# A nanobody on the helices of a Fic/DOC protein

The starting design was a 126-residue nanobody that laid its CDR3 loop across a helical face of its target, a Fic/DOC family protein from Eubacteriales.

Target sequence: MQPLTTEPDFTYYKNLHRMLFEELYDWAGQVRTINMSKLRTAFCPAMEIETTANKVFARLKANRYLSALPRVELISELADLYDSINYLHPFREGNGRVQRLYFRQLARWIGRSINFAEVDGDRMMIATIHASAGVMDDLRQVFDKILE

Starting design: EVQLQASGGGLVQAGGSLRLSCAASGRTSRISTMAWFRQAPGKEREFVTAISLRHGIDSYTDSVKGRFTISRDNAKNTVYLEMNSLKPEDTAVYYCATARGSLLFTAGIEGRYDYWGQGTQVTVSS

Co-folded model of the target and the binder:
């Protein structure tokens, strides 16, 4: 696991994927080169992944990784970040596991705690599907439950 | 489904002003962010400005800061772009777009905008 003293930027995100999957995939930690979609919704174009990720993570950094937010605002911004990283979908496989690990590490980095075991996988999947269609309520409720 | 109607473009002299509108209709309840992009001939479409419909917070690309102002009228589901001190390099087709995501993580990321208007031409003569 990456040290807590390492800034949780997009390089950190890619390194989490490498750590988790280097024994399974020779492309571990490398962004995908093929375009992908799910349920007729296209993910970020492969050639735009690095540029898009840099914009997302630069804004996260400019806002001190959400460290100054009270709980209610933090829940909303974490849910929106989660949905944005779902759109990004940077890898061929393992996006969900890396994403959950990253959010645990981001929370720890800012002195908080996230426990994904407080919600089952079906509830998270439904929440992310609703978020992709513009309905954020379920995803915010998930983060309200899992954020200490 | 959301439909967007952009209007208010035209021809102005350098230093002049224009006001663009973008009216949203259809399923507007999911819209969280509205934005203006522009595309000059032979160039890629670029971000100009965005506004949060929920909080009124805005964001601008550096080249228009201090000259352009985005505002909203939530009762009419409409955003406006006041363009002052116009320069020839502002010449472009201006597109409005809507997104479900927050301004913070959506702003200048073109792929996060779900619905787009047809555009309105702005021409600034020297």
């Amino acid at each position: 696991m990456q040290p807590l003293t390492t800034e949780p930027d997009f390089t950190y995100y890619k390194n989490l994927h490498r750590m988790l999957f280097e024994e399974l995939y020779d492309w571990a930690g490398q962004v995908r080169t093929i375009n992908m979609s799910k349920l007729r919704t296209a993910f970020c174009p492969a050639m735009e992944i690095e540029t898009t990720a840099n914009k997302v993570f630069a804004r996260l950094k400019a806002n001190r990784y959400l460290s100054a937010l009270p709980r209610v605002e933090l829940i909303s911004e974490l849910a929106d970040l989660y949905d944005s990283i779902n759109y990004l979908h940077p890898f061929r496989e393992g996006n969900g596991r890396v994403q959950r690990l990253y959010f645990r590490q981001l929370a720890r980095w800012i002195g908080r705690s996230i426990n994904f075991a407080e919600v089952d996988g079906d509830r998270m999947m439904i929440a992310t599907i609703h978020a992709s269609a513009g309905v954020m309520d379920d995803l915010r409720q998930v983060f309200d439950k899992i954020l200490e | 489904e959301v439909q967007l109607q952009a209007s208010g473009g035209g021809l102005v002299q350098a230093g002049g002003s224009l006001r663009l509108s973008c009216a949203a209709s259809g399923r507007t309840s999911r819209i969280s962010t509205m934005a203006w992009f522009r595309q000059a001939p032979g160039k890629e479409r670029e971000f100009v400005t965005a506004i949060s419909l929920r909080h009124g917070i805005d964001s601008y690309t550096d080249s228009v800061k201090g000259r352009f102002t985005i505002s909203r009228d939530n009762a009419k589901n409409t955003v406006y772009l006041e363009m002052n001190s116009l320069k020839p390099e502002d010449t472009a087709v201006y597109y409005c777009a809507t997104a479900r995501g927050s301004l913070l993580f959506t702003a200048g990321i073109e792929g996060r905008y779900d619905y787009w208007g047809q555009g309105t031409q702005v021409t600034v003569s020297s």

All structures here were modelled, and all binding outcomes were predicted from them rather than measured. Numbering runs sequentially along each chain, with no antibody scheme.

In CDR3, F105 rested against target L60, E77, D80 and L81, and I109 against target T52 and K55. Binder S102 hydrogen-bonded to target D80, and the L104 backbone to target R59, while binder R112 met target D83 and Y87. In CDR2, R54 sat near another positive charge, target R140. Each design was made from the best one so far, called the parent sequence.

## CDR2 and the flanks of CDR3

The first design, S52N/G101K, changed two residues with no lasting target contact. It was predicted to be worse than the parent sequence. The variant could not be placed reliably on the target, so contacts offered no explanation.

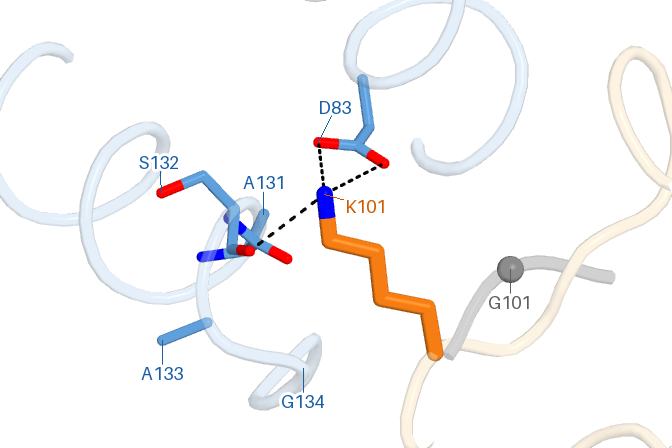
G101K near target D83 and A131 to G134, with the old residue gray, the new one orange and the target's residues blue. In every panel, a dashed line is a polar contact in that particular model; a bond that most other predictions lack is treated as absent in the text.

R112K replaced the arginine that formed a salt bridge with target D83 and leaned on Y87. In the modelled complex, the variant bound less favorably than the parent sequence, and its position was uncertain. Lysine kept the charge, so arginine's reach or flat guanidinium group probably mattered.

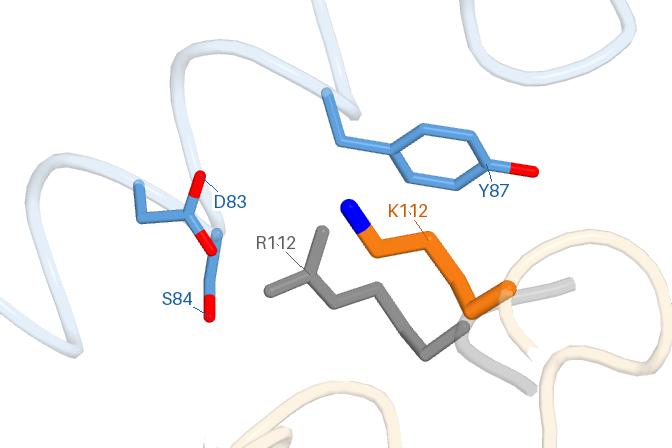
R112K beside target D83, S84 and Y87.

G101K/G108D put charges on two glycines, of which G101 had no regular partner and G108 grazed target K55. The model indicated a weaker interface. No dependable pose emerged to show why, and the starting design remained the parent sequence.

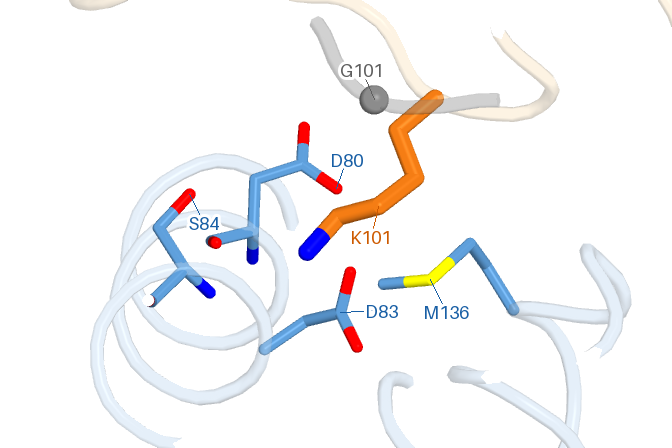
G101K laid onto the earlier pose, near target D80, D83, S84 and M136.

S52N/A107P/G108D changed S52 and A107, both largely free of the target, and the glycine beside target K55. This variant was predicted to bind far more tightly and became the parent sequence.

The pose shifted. Binder D108 formed salt bridges with target K55 and R59, P107 lay against target R59, and N52 brushed target E77. Binder H55 and S102 gained hydrogen bonds to target E77, and R100 to the backbone of target A133. Binder L104 lost its bond to target R59, while I109 and R112 left target T52 and Y87, respectively. Charge pairing and a loop stiffened by proline plausibly helped, though no mutation was tested alone.

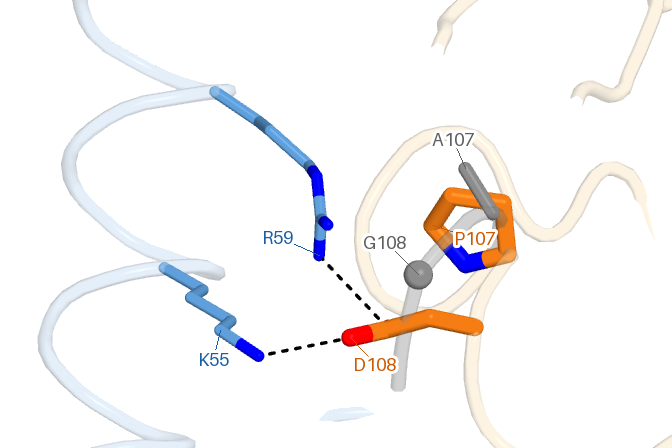
G108D and A107P with target K55 and R59.

R30S/R54S removed two arginines. R30 in CDR1 had paired with target D137, and R54 had hydrogen-bonded to target S76 close to R140. In this binder, the pair boosted predicted binding and was carried forward. S30 held no lasting contact, and S54 only skimmed target E73. Relief of repulsion from target R140 may have outweighed the lost bonds.

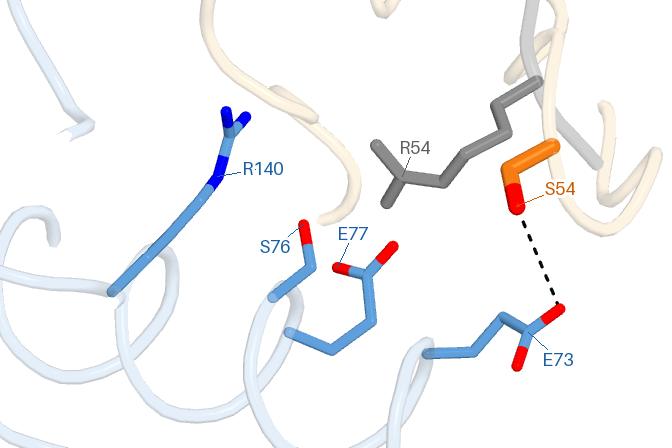
R54S among target E73, S76, E77 and R140.

## The basic patch and the hydrophobic pocket

I57L/T106P/D108L altered I57, which rested on target N63, T106, which lightly touched target V56, R59 and S84, and the aspartate bridging target K55 and R59. Next to the parent sequence, the variant was predicted to bind far worse. It had no reliable pose, but the lost charge and a backbone constrained by adjacent prolines were both possible causes.

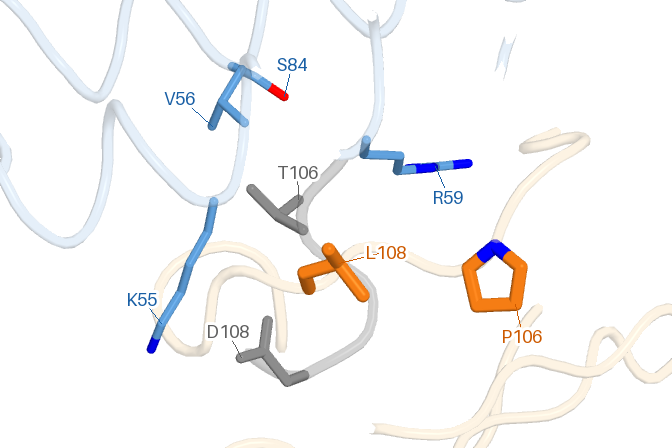
D108L and T106P with target K55, V56, R59 and S84.

L104E/F105L/D108R changed that aspartate along with L104, which contacted target E77 and D80, and F105, which filled a pocket lined by target V56, R59, L60, L66, D80 and L81. The computed result was far worse than for the parent sequence, with no trustworthy placement. Both new charges would have faced like charges, and leucine may have underfilled the pocket.

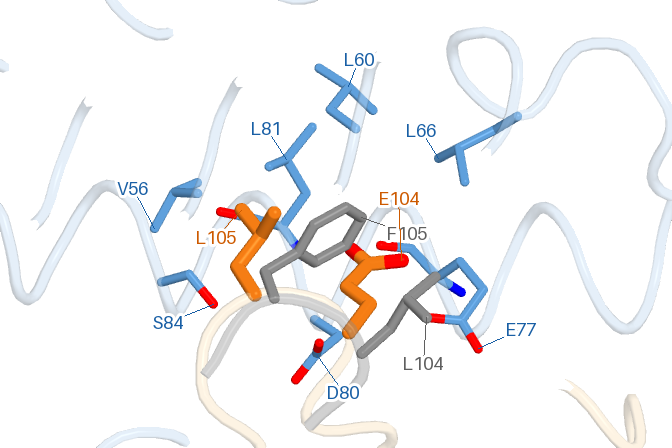
F105L and L104E laid onto the earlier pose, with target V56, L60, L66, E77, D80 and L81.

I57M/F105I exchanged the residue on target N63 and the pocket phenylalanine for other hydrophobic side chains. In simulations, the variant bound far less favorably than the parent sequence. Its pose was unresolved; perhaps branched isoleucine could not stand in for a flat ring, although I57M may have contributed.

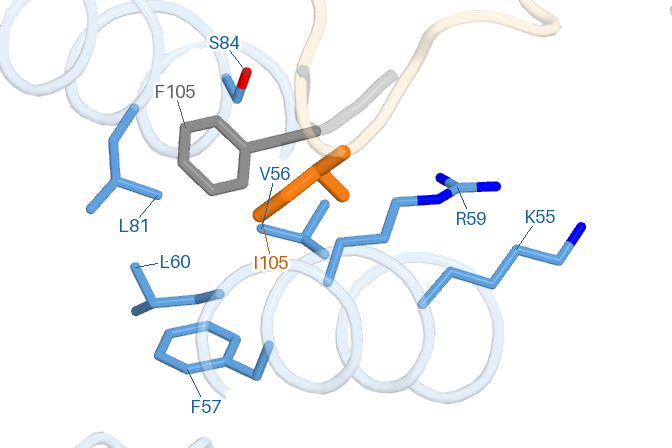
F105I laid onto the earlier pose, with target V56, R59, L60 and L81.

## The acidic helix and its neighbors

G101K came next on its own, at a glycine that now grazed target M136. The model predicted a much stronger interface, and the mutation joined the parent sequence. K101 formed a salt bridge with target D83, lay against M136 and hydrogen-bonded to the backbone of A131, while binder L104 left target N63.

Lysine seemed to suit this site by offering both a nonpolar stem and a charged tip. It had appeared in two poorer designs earlier, so its benefit probably depended on the shifted pose or the surrounding sequence.

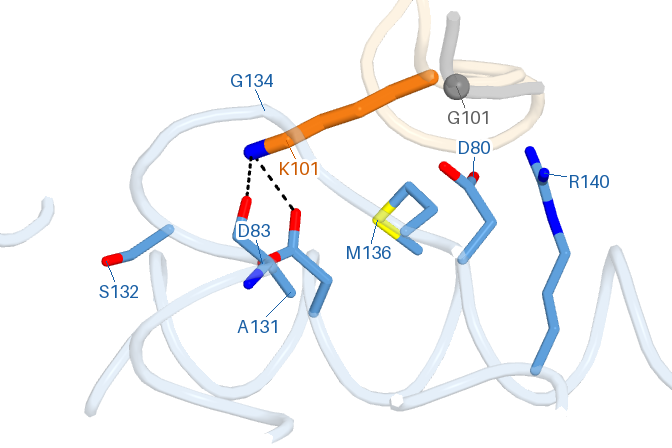
G101K with target D80, D83, A131 and M136.

R100T/P107S replaced the arginine touching target A133 and G134 and the proline on target R59. The variant was expected to bind far less tightly than the parent sequence. No clear pose resulted, but threonine may have fallen short of the target backbone, and serine may have loosened the loop.

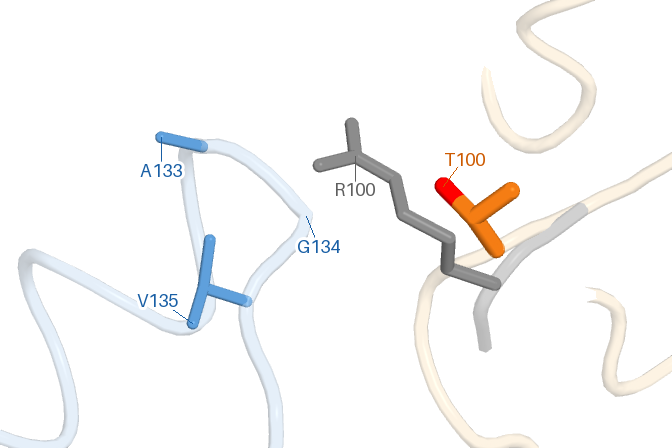
R100T laid onto the earlier pose, beside target A133, G134 and V135.

S102G/D108Y changed the serine bonded to target E77 and D80 and the aspartate paired with target K55 and R59. In this binder, the mutations sharply reduced predicted binding. G102 scarcely reached target D80, and Y108 lay on target K55 without a salt bridge. Binder F105 lost target R59, although L104 regained it along with target N63. Losing polar anchors on both sides of the pocket was the likely cost.

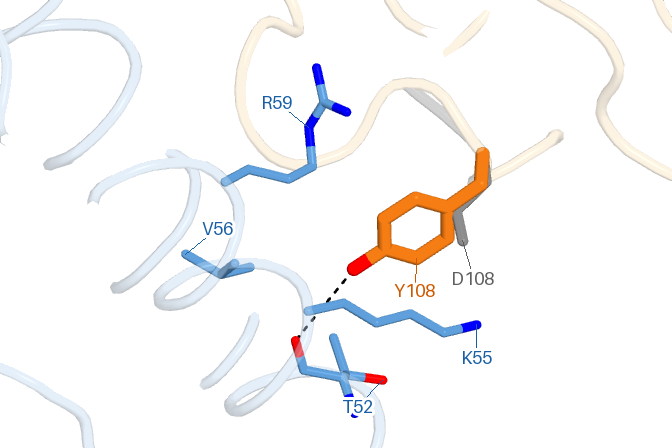
D108Y with target T52, K55, V56 and R59.

S102N changed only that serine, which was tucked against target D80. Next to the parent sequence, it bound worse in the model. N102 bonded to target S76 in place of E77 and D80, and binder H55 and K101 lost their packing on target E73 and D83, respectively. The larger amide apparently fitted this tight spot less well.

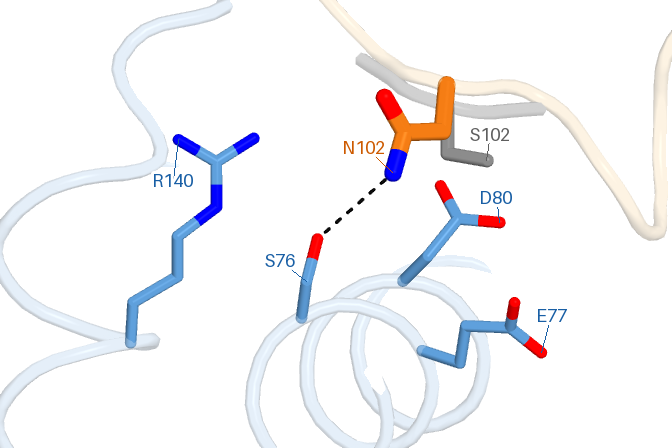
S102N among target S76, E77, D80 and R140.

K101R/P107A altered the lysine at target D83 and the proline on target R59. The prediction was worse than for the parent sequence. R101 kept the salt bridge and added contacts with target S132 and G134, but A107 made no lasting contact, and the binder's F105 backbone lost its bond to target R59. The losses around that arginine may have outweighed the additions.

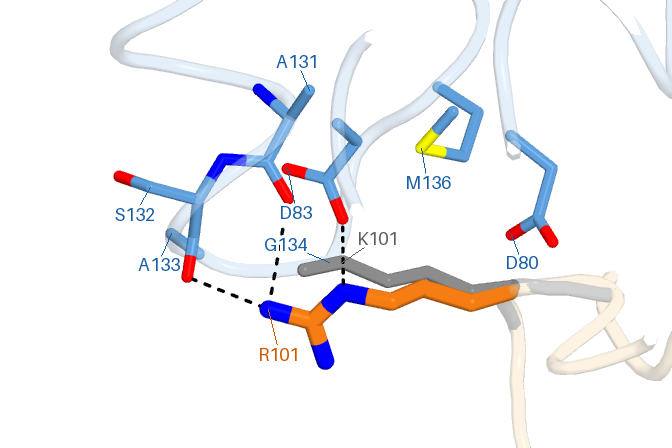
K101R with target D83, A131, S132, G134 and M136.

## The CDR3 tip, between target R59 and Y87

I57L/P107L/I109L placed leucines where I57 had brushed target N63 and L69, P107 had met target R59, and I109 had rested on target Y87. The model indicated a much weaker interface. Without a credible pose, loss of the proline's rigidity was only one possible explanation.

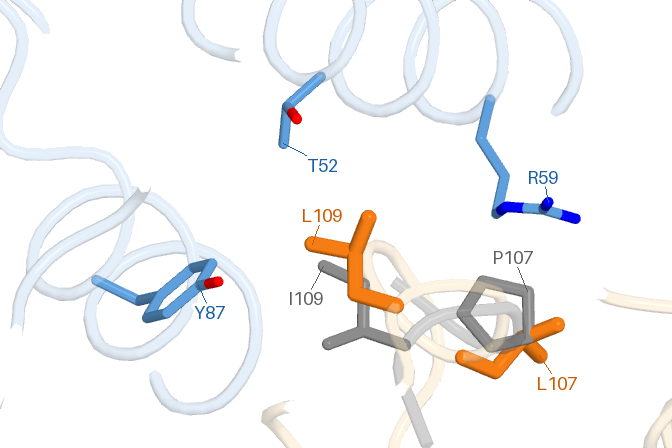
I109L and P107L with target T52, R59 and Y87.

P107E/D108M moved the negative charge one position along the segment facing target K55 and R59. The variant was predicted to bind far less tightly than the parent sequence. E107 paired with target R59, but M108 merely lay against target K55, and binder H55 lost target E73 and E77. Despite new contacts from binder K101, L104 and I109, the relocated acid seemed a poor substitute for proline followed by aspartate.

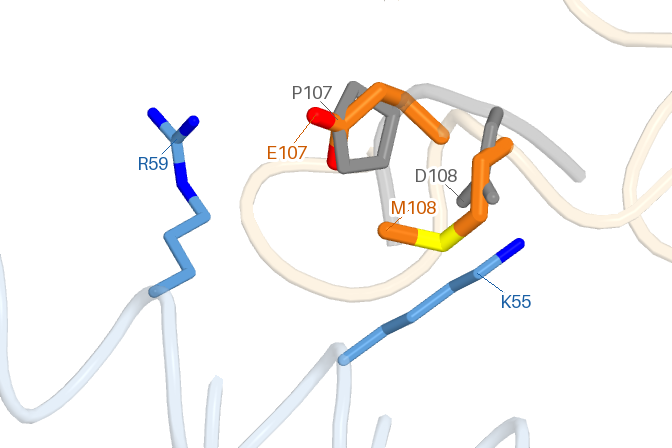
D108M and P107E facing target K55 and R59.

S32K/L104F/F105D changed a CDR1 serine just touching target R140, the leucine on target E77 and the pocket phenylalanine. In the modelled complex, it bound far less favorably than the parent sequence.

The pose shifted, with F104 taking over the pocket and D105 moving to target S84 and Y87. K32 paired with target E77 and D80 but sat near R140. Binder H55 and R100 lost their hydrogen bonds to target E77 and A133. Filling the pocket from a neighboring position apparently could not make up for the disruption around it.

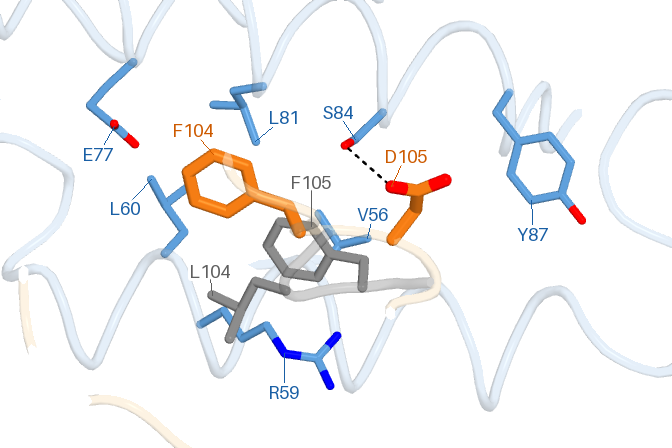
F105D and L104F with target V56, L60, L81, S84 and Y87, the old binder laid onto the new pose.

K101R/P107A/I109L changed the residues resting on target D83, R59 and Y87, respectively. In this binder, the combination reduced predicted binding. R101 kept its salt bridge, L109 stayed on target Y87, and binder S32 gained a hydrogen bond to target R140. A107 again lacked a partner, which suggested the missing proline as a cause without isolating it.

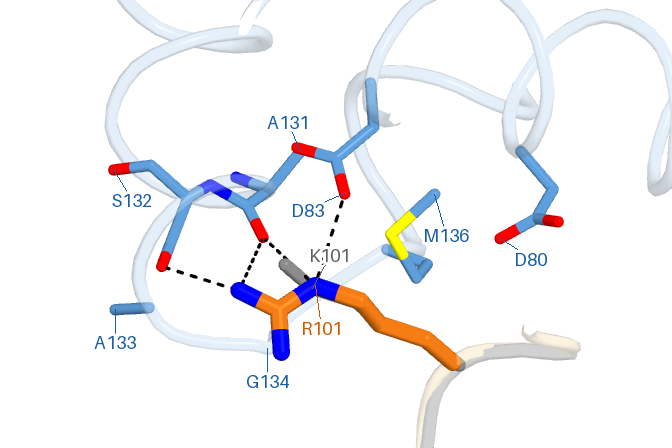
K101R near target D80, D83, A131 and M136.

F105I/P107S replaced the pocket ring and the proline, both in contact with target R59. Next to the parent sequence, predicted binding was far worse. The variant could not be positioned with confidence; poorer pocket filling and a floppier loop were plausible reasons.

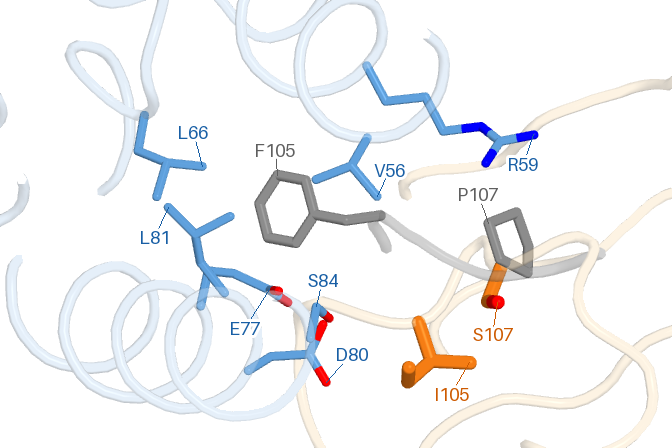
F105I and P107S laid onto the earlier pose, with target V56, R59, L66 and L81.

## The interface as a whole

The best design carried R30S/S52N/R54S/G101K/A107P/G108D. It was predicted to bind far better than the start, through a confidently modelled interface.

Final design: EVQLQASGGGLVQAGGSLRLSCAASGRTSSISTMAWFRQAPGKEREFVTAINLSHGIDSYTDSVKGRFTISRDNAKNTVYLEMNSLKPEDTAVYYCATARKSLLFTPDIEGRYDYWGQGTQVTVSS

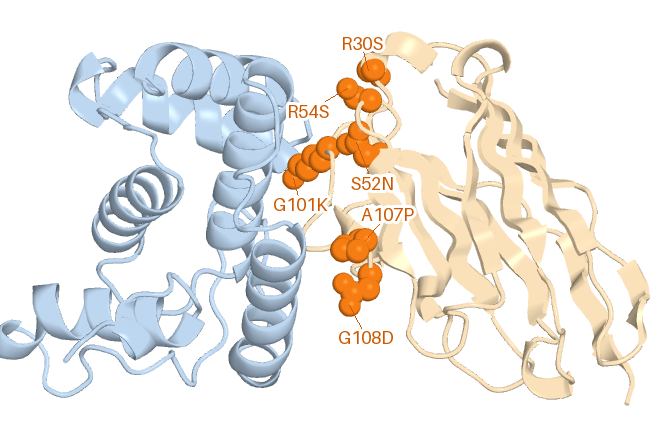
The final complex, with the target pale blue, the binder pale orange and side chains that differ from the start as orange spheres.

The predictions favored a CDR3 with a hydrophobic center and complementary charges on either side. Binder F105 occupied the pocket around target V56, L60, L66 and L81. On one side, rigid P107 and acidic D108 met the target's basic patch at K55 and R59. Every design that replaced one of these three binder residues fared worse, though always alongside other mutations.

On the other side, target D83 favored positive partners, lysine at binder position 101 and arginine at 112, while target E77 and D80 suited a small serine at 102. These preferences had the support of single mutations. Binder H55, R100, I109 and the backbone of L103 and L104 completed the interface.

The predictions argued against a smaller or charged residue at binder position 105, losing the proline at 107, removing or moving the acid at 108, and placing like charges near target E77, D80 or R140.